Target sequence, a universal stress protein from Chlorobiales: MIKIQRILCPVDFSEASRNAVRYAHEFAKGMGSSLVLLNVVEPRPMAVDMSLSYVPLEEDLEKAAREDLEEIIKTEREQGVEVEAEVEIGTPSEVIISKSRERDVNLIILGSHGKTGLSRLLMGSVAESVVRKAACPVLIVKAEEKEFIEENE

Starting design, a 69-residue minibinder: MSELEKILEKLKKIKEKGQSAFVLLPDDDDDDDDDDVIKKAVTVNDDGETVNYTVRLFSKNKEIVIEPE

Predicted structure:
């Protein structure tokens, strides 16, 4: 019997991943599960030679990611969800799988982009690798791209 | 009630119309990471009915094809 005690939701701050966080929130709340929000910072080549152009360092990207996750975490905790933020440097699919094993994750929730209503999903190598290797169920949520017009009232 | 059934019941309550959400089940036949893989998926349609799918993973294209059974 699989018991859903811990949910892992990777976040890259895309609209798809934010949609996935909404699902993760509802699942954690409804099942009494804890939630781990994970951002993976990919290593970048440091081949900025004689250029004096500004290039964000991995450390700066990691700090920014942590700050953004903490804002989400704060909102989630105010709504009663037990949630943790994790930022890791590495290859996304490897980090996701490794974290899922380390934390004994029972459900991974991934956001996806794709064509509306089609039976075919074009997912990046990260999602394909995670689905292939995960030892727990993977929930893939595909948001329809909708035009949201926010009116100034 | 199995945990899958609990996942599906929760999904029925929170899934918005027009969104697709698939629960992909783990298995143990992924022995070679260069092989195409067949997995099972379950979703809830807009009418709240459980629908089973066959999922094919194509490692060459990094493509996932989800087909109704």
């Amino acid at each position: 019997m699989i018991k859903i005690q811990r949910i892992l939701c990777p976040v890259d701050f895309s609209e798809a991943s934010r949609n996935a966080v909404r699902y993760a929130h509802e699942f954690a709340k409804g099942m009494g599960s804890s939630l781990v929000l994970l951002n993976v910072v990919e290593p970048r080549p440091m081949a900025v030679d004689m250029s004096l152009s500004y290039v964000p360092l991995e450390e700066d990207l990691e700090k920014a990611a942590r700050e953004d996750l903490e804002e989400i975490i704060k909102t989630e905790r105010e709504q009663g969800v037990e949630v943790e933020a994790e930022v890791e440097i590495g290859t996304p699919s490897e980090v996701i799988i490794s974290k899922s094993r380390e934390r004994d994750v029972n459900l991974i929730i991934l956001g996806s982009h794709g064509k509306t209503g089609l039976s075919r999903l074009l997912m990046g190598s990260v999602a394909e690798s995670v689905v292939r290797k995960a030892a727990c169920p993977v929930l893939i949520v595909k948001a329809e791209e909708k035009e949201f017009i926010e009116e100034n009232e | 009630m199995s945990e899958l059934e609990k996942i599906l019941e929760k999904l029925k309550k929170i899934k918005e119309k027009g969104q697709s959400a698939f629960v992909l089940l783990p298995d143990d036949d992924d022995d070679d990471d260069d092989d195409d893989v067949i997995k099972k998926a379950v979703t809830v349609n807009d009418d709240g009915e459980t629908v089973n799918y066959t999922v094919r993973l194509f490692s060459k294209n990094k493509e996932i094809v989800i087909e109704p059974e």

The site has three parts. The binder's helix lays I7, K10, L11 and I14 against a largely hydrophobic patch around target Y23, F27 and M31. Its first strand pairs with the edge of a target strand, through backbone hydrogen bonds from S20, F22 and L24 to target K142, I140 and V138, and is followed by P26, which rests on a target loop. Its remaining strands bring K39, L57, K62, I64 and V65 against the target loop and helix spanning R120 to R132.

Every structure and outcome here reflects a computational model's reading of the interface rather than an experiment. Each round is compared with the baseline, the best design so far, and residues belong to the binder unless marked as the target's.

Round 1 makes K39G in the second strand, and predicted affinity decreases sharply. The lysine lies against target V131 and R132, whereas the glycine variant cannot be placed on the target with confidence. Glycine removes that packing and tends to destabilize strands, and either effect could contribute.

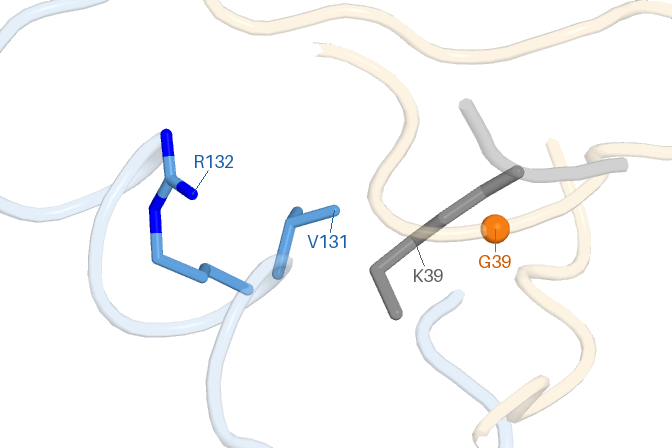
K39G overlaid on the earlier design's pose, with the old side chain in gray, the new residue in orange and target V131 and R132 in blue. Throughout, dashed lines are the polar contacts of just the one model drawn; the text goes by what most predictions agree on, which may be fewer bonds.

In round 2, I64Y in the fourth strand ranks worse. Isoleucine contacts target M123 and E128, while tyrosine keeps only M123. K39 gains a hydrogen bond to the backbone of target V131, but both K39 and D35 lose contact with target R132. The larger ring may shift how the sheet sits on the target helix.

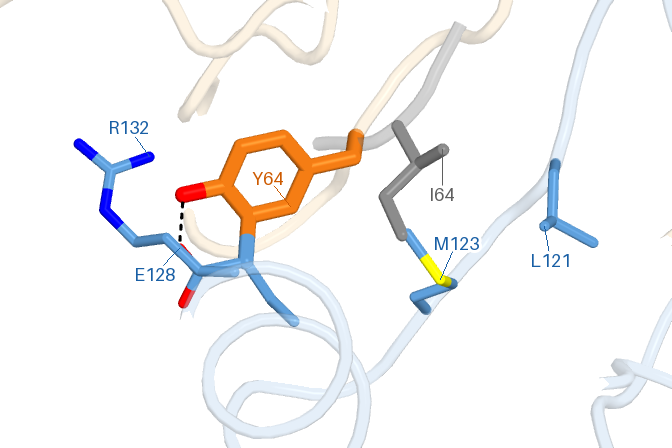
I64Y with target L121, M123, E128 and R132.

Round 3 combines D30G and V37L, and the pair is predicted to be tolerated. Loop position 30 has no stable target contact in either form. In the second strand, leucine packs against target R132, which valine only grazes, and L25 picks up target P137. K39 loses its own contact with target R132, possibly offsetting these gains. Neither change is kept.

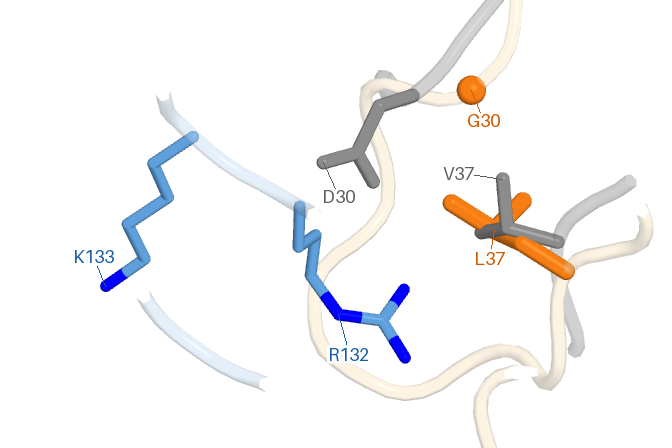
V37L and D30G with target R132 and K133.

With P26F in round 4, predicted affinity is much lower. Proline nestles against target A135, C136 and P137, and the variant yields no reliable binding arrangement. This meeting of loops probably depends on a compact side chain, on proline's constrained backbone, or on both.

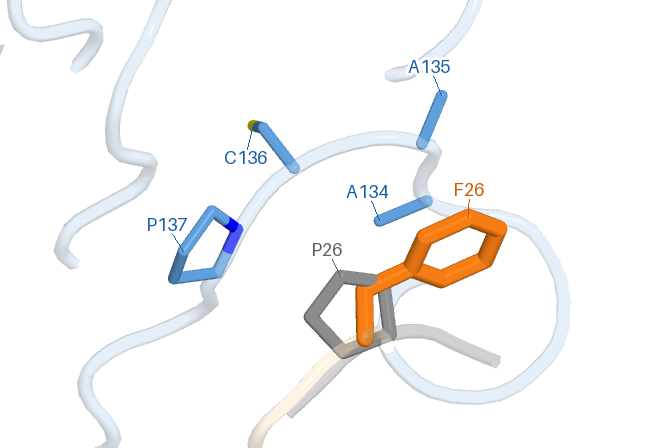
P26F with target A134, A135, C136 and P137.

Round 5 introduces Q19I in the loop before the first strand, leaving predicted affinity about the same. A hydrogen bond to target Y23 gives way to packing on that residue, as tyrosine can offer either its hydroxyl or its ring. G18 gains a backbone hydrogen bond with target E144, while S20 loses packing on target K142. The starting design remains the baseline.

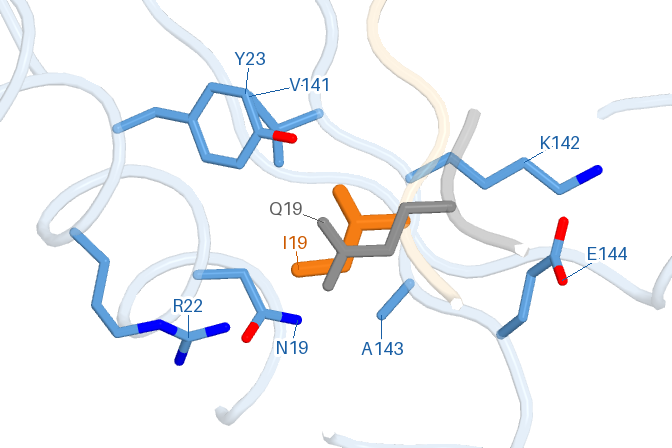
Q19I with target R22, Y23, K142 and E144.

In round 6, M1Q and K6Q together increase predicted affinity. Position 1 makes no lasting contact before or after. In the helix, K6 brushes target M31, and Q6 brushes target M1, I2 and K3 as well. Such faint contacts do not explain the gain, and neither change can be credited alone. Both enter the baseline.

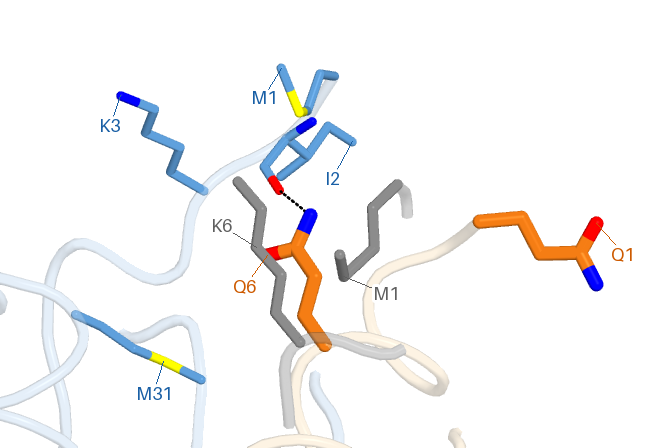
Binder changes K6Q and M1Q with target M1, I2, K3 and M31.

Round 7 tests K62H in the fourth strand, which ranks about level with the baseline. Histidine sits against target S125 as lysine does, and neighboring E63 gains contact with target L122. The ring appears to be an adequate substitute with no net benefit, and K62 stays.

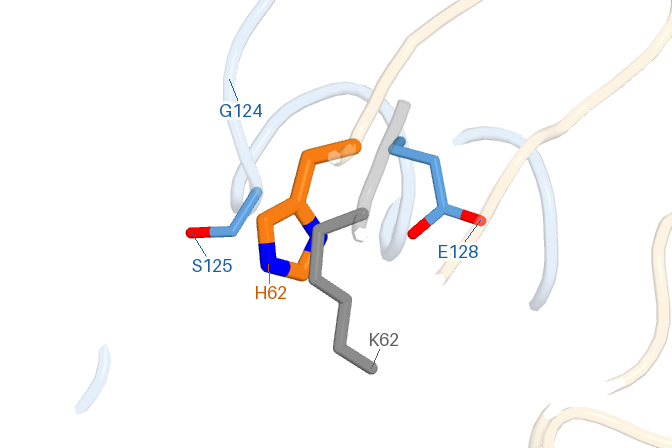
K62H with target G124, S125 and E128.

Round 8 pairs I7L with K15I and is predicted to be strongly damaging. In this baseline, I7 reaches from the helix to target I4, F27, L107 and P137, and leucine keeps all but I4. Loop position 15 only skims target Y23 either way. The hydrophobic patch may prefer isoleucine's shape, although replacing a charged loop residue with a hydrophobic one could also be costly.

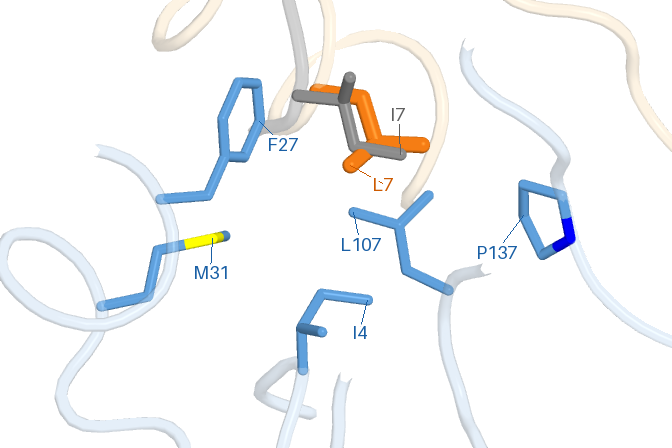
I7L with target I4, F27, M31, L107 and P137.

In round 9, the variant carrying I7W and G18H ranks far worse. I7 fills the patch around target F27, and loop residue G18 has no consistent contact; after the changes, the binder's placement is uncertain. Tryptophan may be too large for the patch, or the loop may need glycine's flexibility, and this round cannot separate the two.

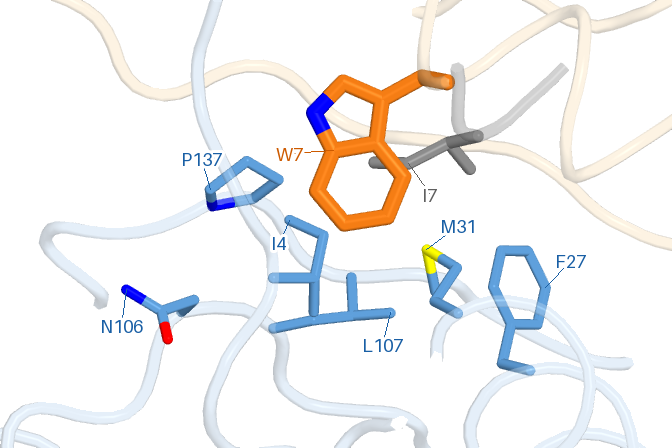
I7W with target I4, F27, M31, L107 and P137.

Round 10 makes K62F, and predicted affinity is lower. Phenylalanine retains the contact with target S125 and adds target G124, so the contacts alone do not account for the decline. Because histidine is tolerated here, the likelier problem is the loss of polarity near target S125 and E128, rather than a ring as such.

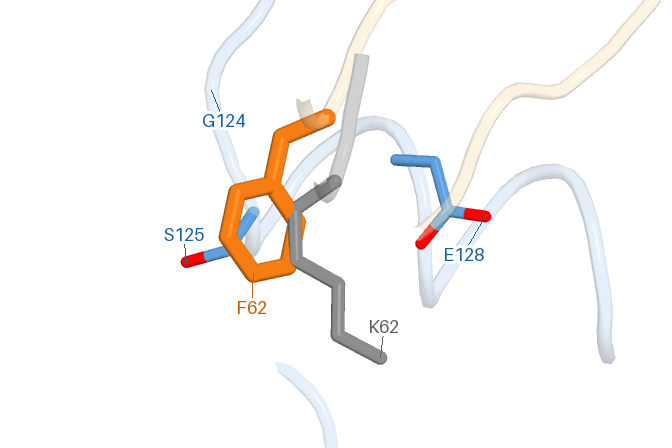
K62F with target G124, S125 and E128.

L24I, in round 11, is predicted to be advantageous. Both residues pack against target V131 and I140 and share backbone hydrogen bonding with target V138, so no new contact explains the result. Isoleucine branches at its beta carbon and generally favors strand conformations, which may steady the first strand where it pairs with the target. I24 is carried forward.

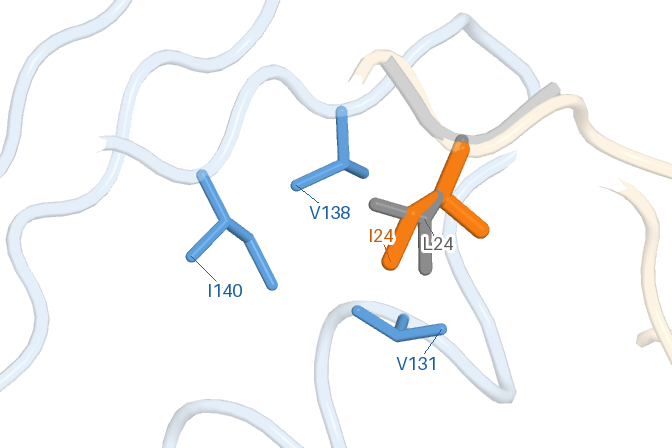
L24I with target V131, V138 and I140.

Round 12 applies K62A and I64V, and predicted affinity decreases. K62 now contacts target S125 and E128, whereas alanine hardly reaches E128. Valine keeps the contact of I64 with target E128 but loses target A127 and a backbone hydrogen bond with target L121. Although K10 gains packing on target E26, the shorter side chains appear to loosen the fourth strand; their separate shares are unknown.

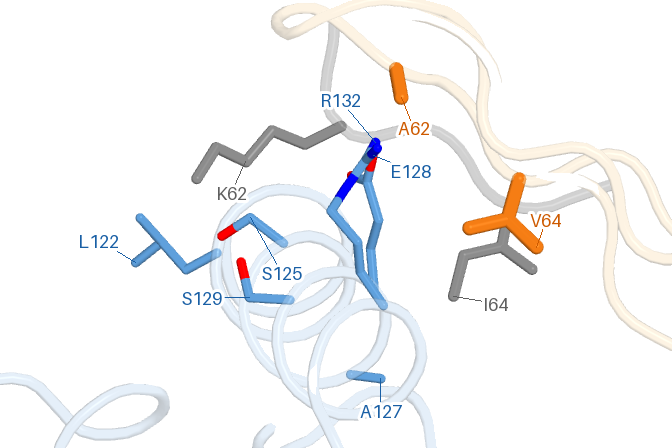
I64V and K62A with target S125, A127 and E128.

In round 13, S20N leaves predicted affinity essentially unchanged. Asparagine preserves the backbone hydrogen bond and packing with target K142 but drops serine's hydrogen bond to target E144. Elsewhere, K10 engages target E26 and I64 meets target M123. This first-strand position seems to act mainly through its backbone, and the baseline retains serine.

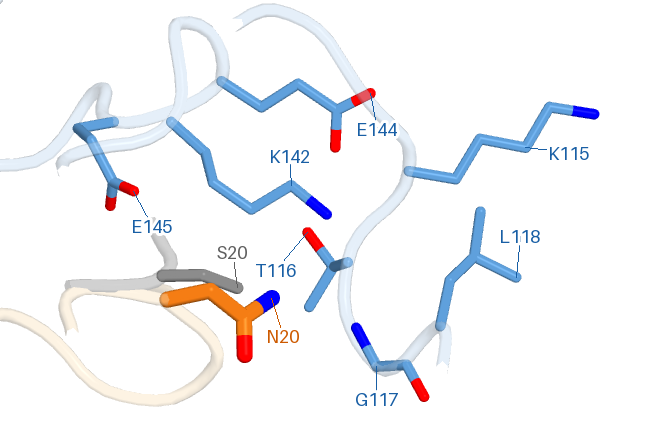
S20N with target K142, E144 and E145.

Round 14 places E3I near the start of the helix and is predicted to be neutral. Glutamate and isoleucine both lie against target I2 and I4. A closer hydrophobic match brings no evident benefit, perhaps because this spot is at the rim of the interface. The change is not adopted.

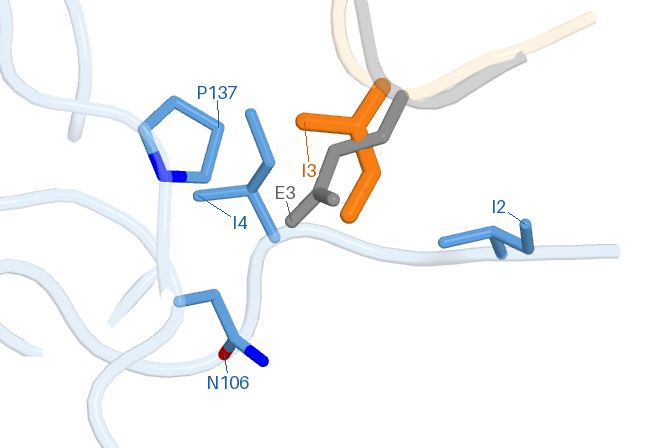
E3I with target I2, I4, N106 and P137.

With K10M and I64L in round 15, predicted affinity is higher. Methionine keeps lysine's contacts with target F27 and M31 and adds target G30, putting an uncharged chain on a nonpolar surface. Leucine keeps target A127 and E128 and adds target M123 and V131, while its backbone hydrogen bond moves from target L121 to M123.

Elsewhere, K62 gains a backbone hydrogen bond with target S125, L11 meets target L139, and L25 meets target P137. E3 and Q6 lose contacts with target I2, and I24 loses target I140. Better hydrophobic packing and closer pairing of the fourth strand plausibly outweigh these losses, though neither change is isolated. Both join the baseline.

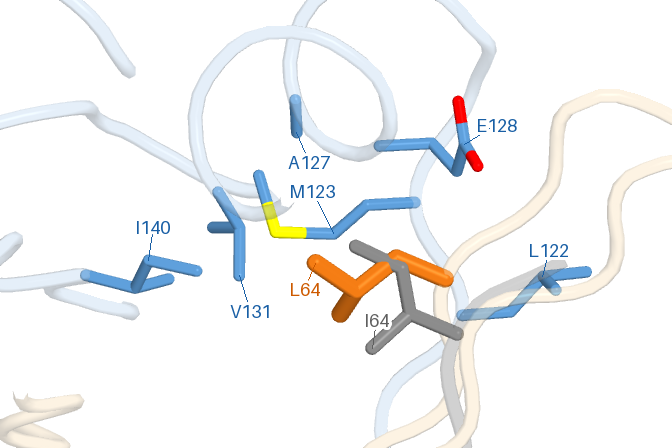
I64L with target M123, A127, E128 and V131.

Round 16 combines L11M in the helix with F22M in the first strand and ranks worse. M11 keeps target L139 but gives up target Y23 and F27. M22 keeps the backbone hydrogen bond with target I140 but no longer packs against target L121. Among other shifts, Q19 loses its hydrogen bond to target Y23, and K17 forms a salt bridge with target E26. Thinner hydrophobic packing at either changed position could explain the result.

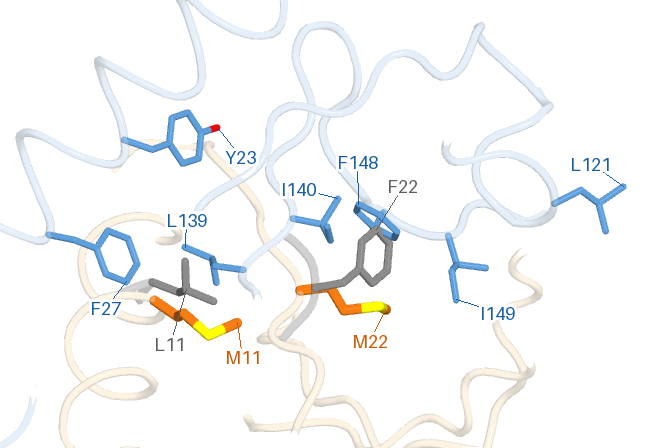
F22M and L11M with target Y23, F27, L121, L139 and I140.

In round 17, S20N with F22M is predicted to be damaging. Both positions maintain their backbone pairing, but position 22 again loses target L121. The fourth strand also loses its backbone hydrogen bonds with target M123 and S125, while A21 and I24 gain some packing. Since S20N alone is tolerated on an earlier baseline, F22M is the likelier cause.

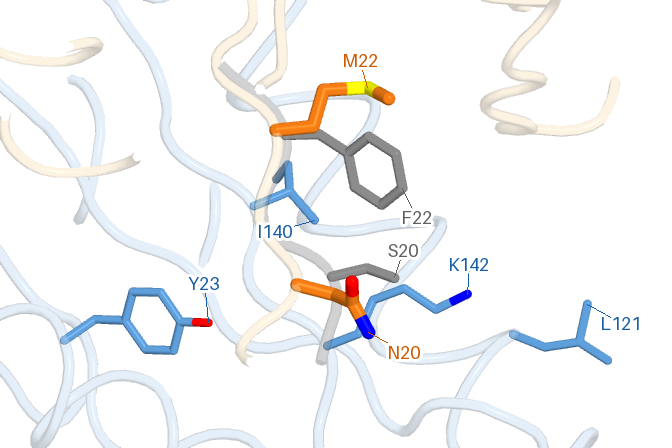
S20N and F22M with target Y23, L121, I140 and K142.

Round 18 joins F22M to L57I, and predicted affinity decreases. In the third strand, isoleucine contacts target E128, V131 and R132 just as leucine does. M22 trades target L121 for target F148 and I149, and the same fourth-strand hydrogen bonds disappear. The F22 ring may help hold the target's L121 segment in place for pairing, although F22M is never tested alone.

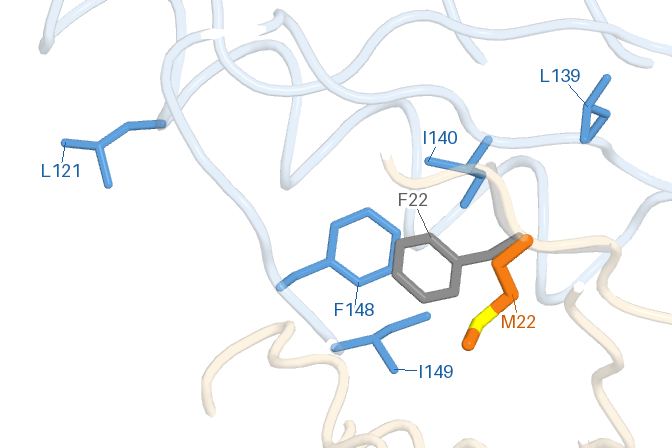
F22M with target L121, I140, F148 and I149.

Round 19 makes I14R and L57F, and predicted affinity is far lower. In the helix, I14 spans target Y23, E26 and F27, whereas arginine retains only Y23 and forms no salt bridge with target E26. F57 has the same partners as leucine, and E3, I7 and A21 gain some packing. Lost hydrophobic cover at position 14 is a plausible cause, but crowding by F57 cannot be excluded.

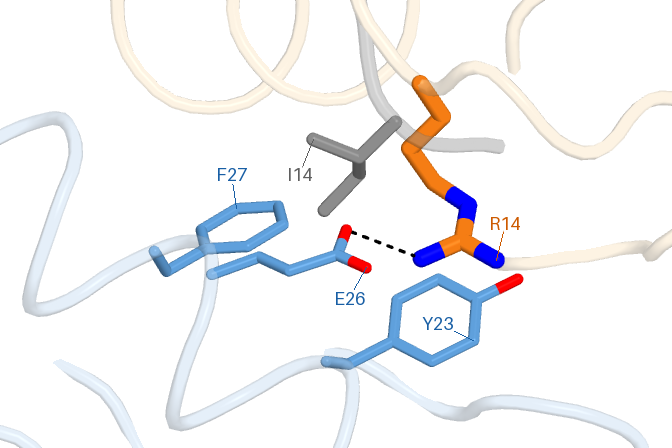
I14R with target Y23, E26 and F27.

The best design overall is the one from round 15. It carries M1Q, K6Q, K10M, L24I and I64L, ranks far better than the starting design, and has a confidently predicted interface.

Final sequence: QSELEQILEMLKKIKEKGQSAFVILPDDDDDDDDDDVIKKAVTVNDDGETVNYTVRLFSKNKELVIEPE

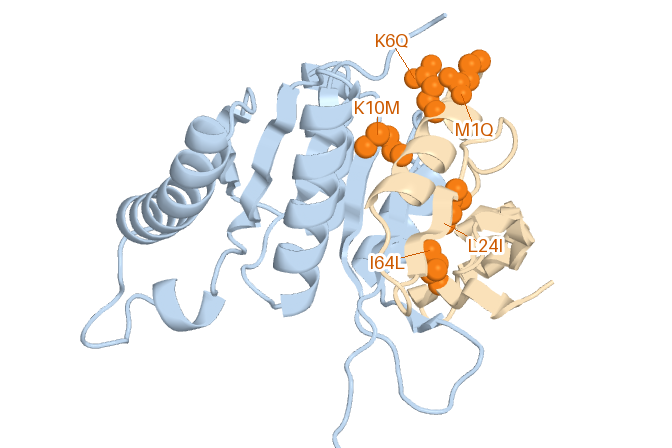
The whole final complex, with the target in pale blue, the binder in pale orange and the side chains that differ from the start as orange spheres.

For this target, the predictions favor a binder that combines hydrophobic packing with backbone pairing along two target segments. On the helix, they favor medium-sized nonpolar side chains, I7, M10, L11 and I14, gathered around target F27 and extending to target I4, Y23, M31 and L139. Variants with leucine or tryptophan at position 7, methionine at 11 or arginine at 14 all have lower predicted affinity, though each includes a second change. Glutamines at positions 1 and 6 are favored as a pair, for reasons the contacts do not reveal.

In the first strand, positions 20, 22 and 24 pair with target K142, I140 and V138. The favored side chains are a small polar one at 20, phenylalanine at 22 against target L121, and isoleucine over leucine at 24, followed by compact P26 on the target loop. Along the rest of the sheet, the best design uses K39 and L57 against the helix bearing target V131, a polar residue at 62, and leucine at 64, with the fourth strand hydrogen-bonded to the backbone of target L121, M123 and S125.

The predictions argue most directly against glycine at 39, phenylalanine at 26 or 62, and tyrosine at 64. They also disfavor methionine at 22 and the joint shortening of positions 62 and 64. Isoleucine at 3 or 19 brings no predicted gain, which suggests that hydrophobic side chains help mainly where their size and shape fit the core of the interface.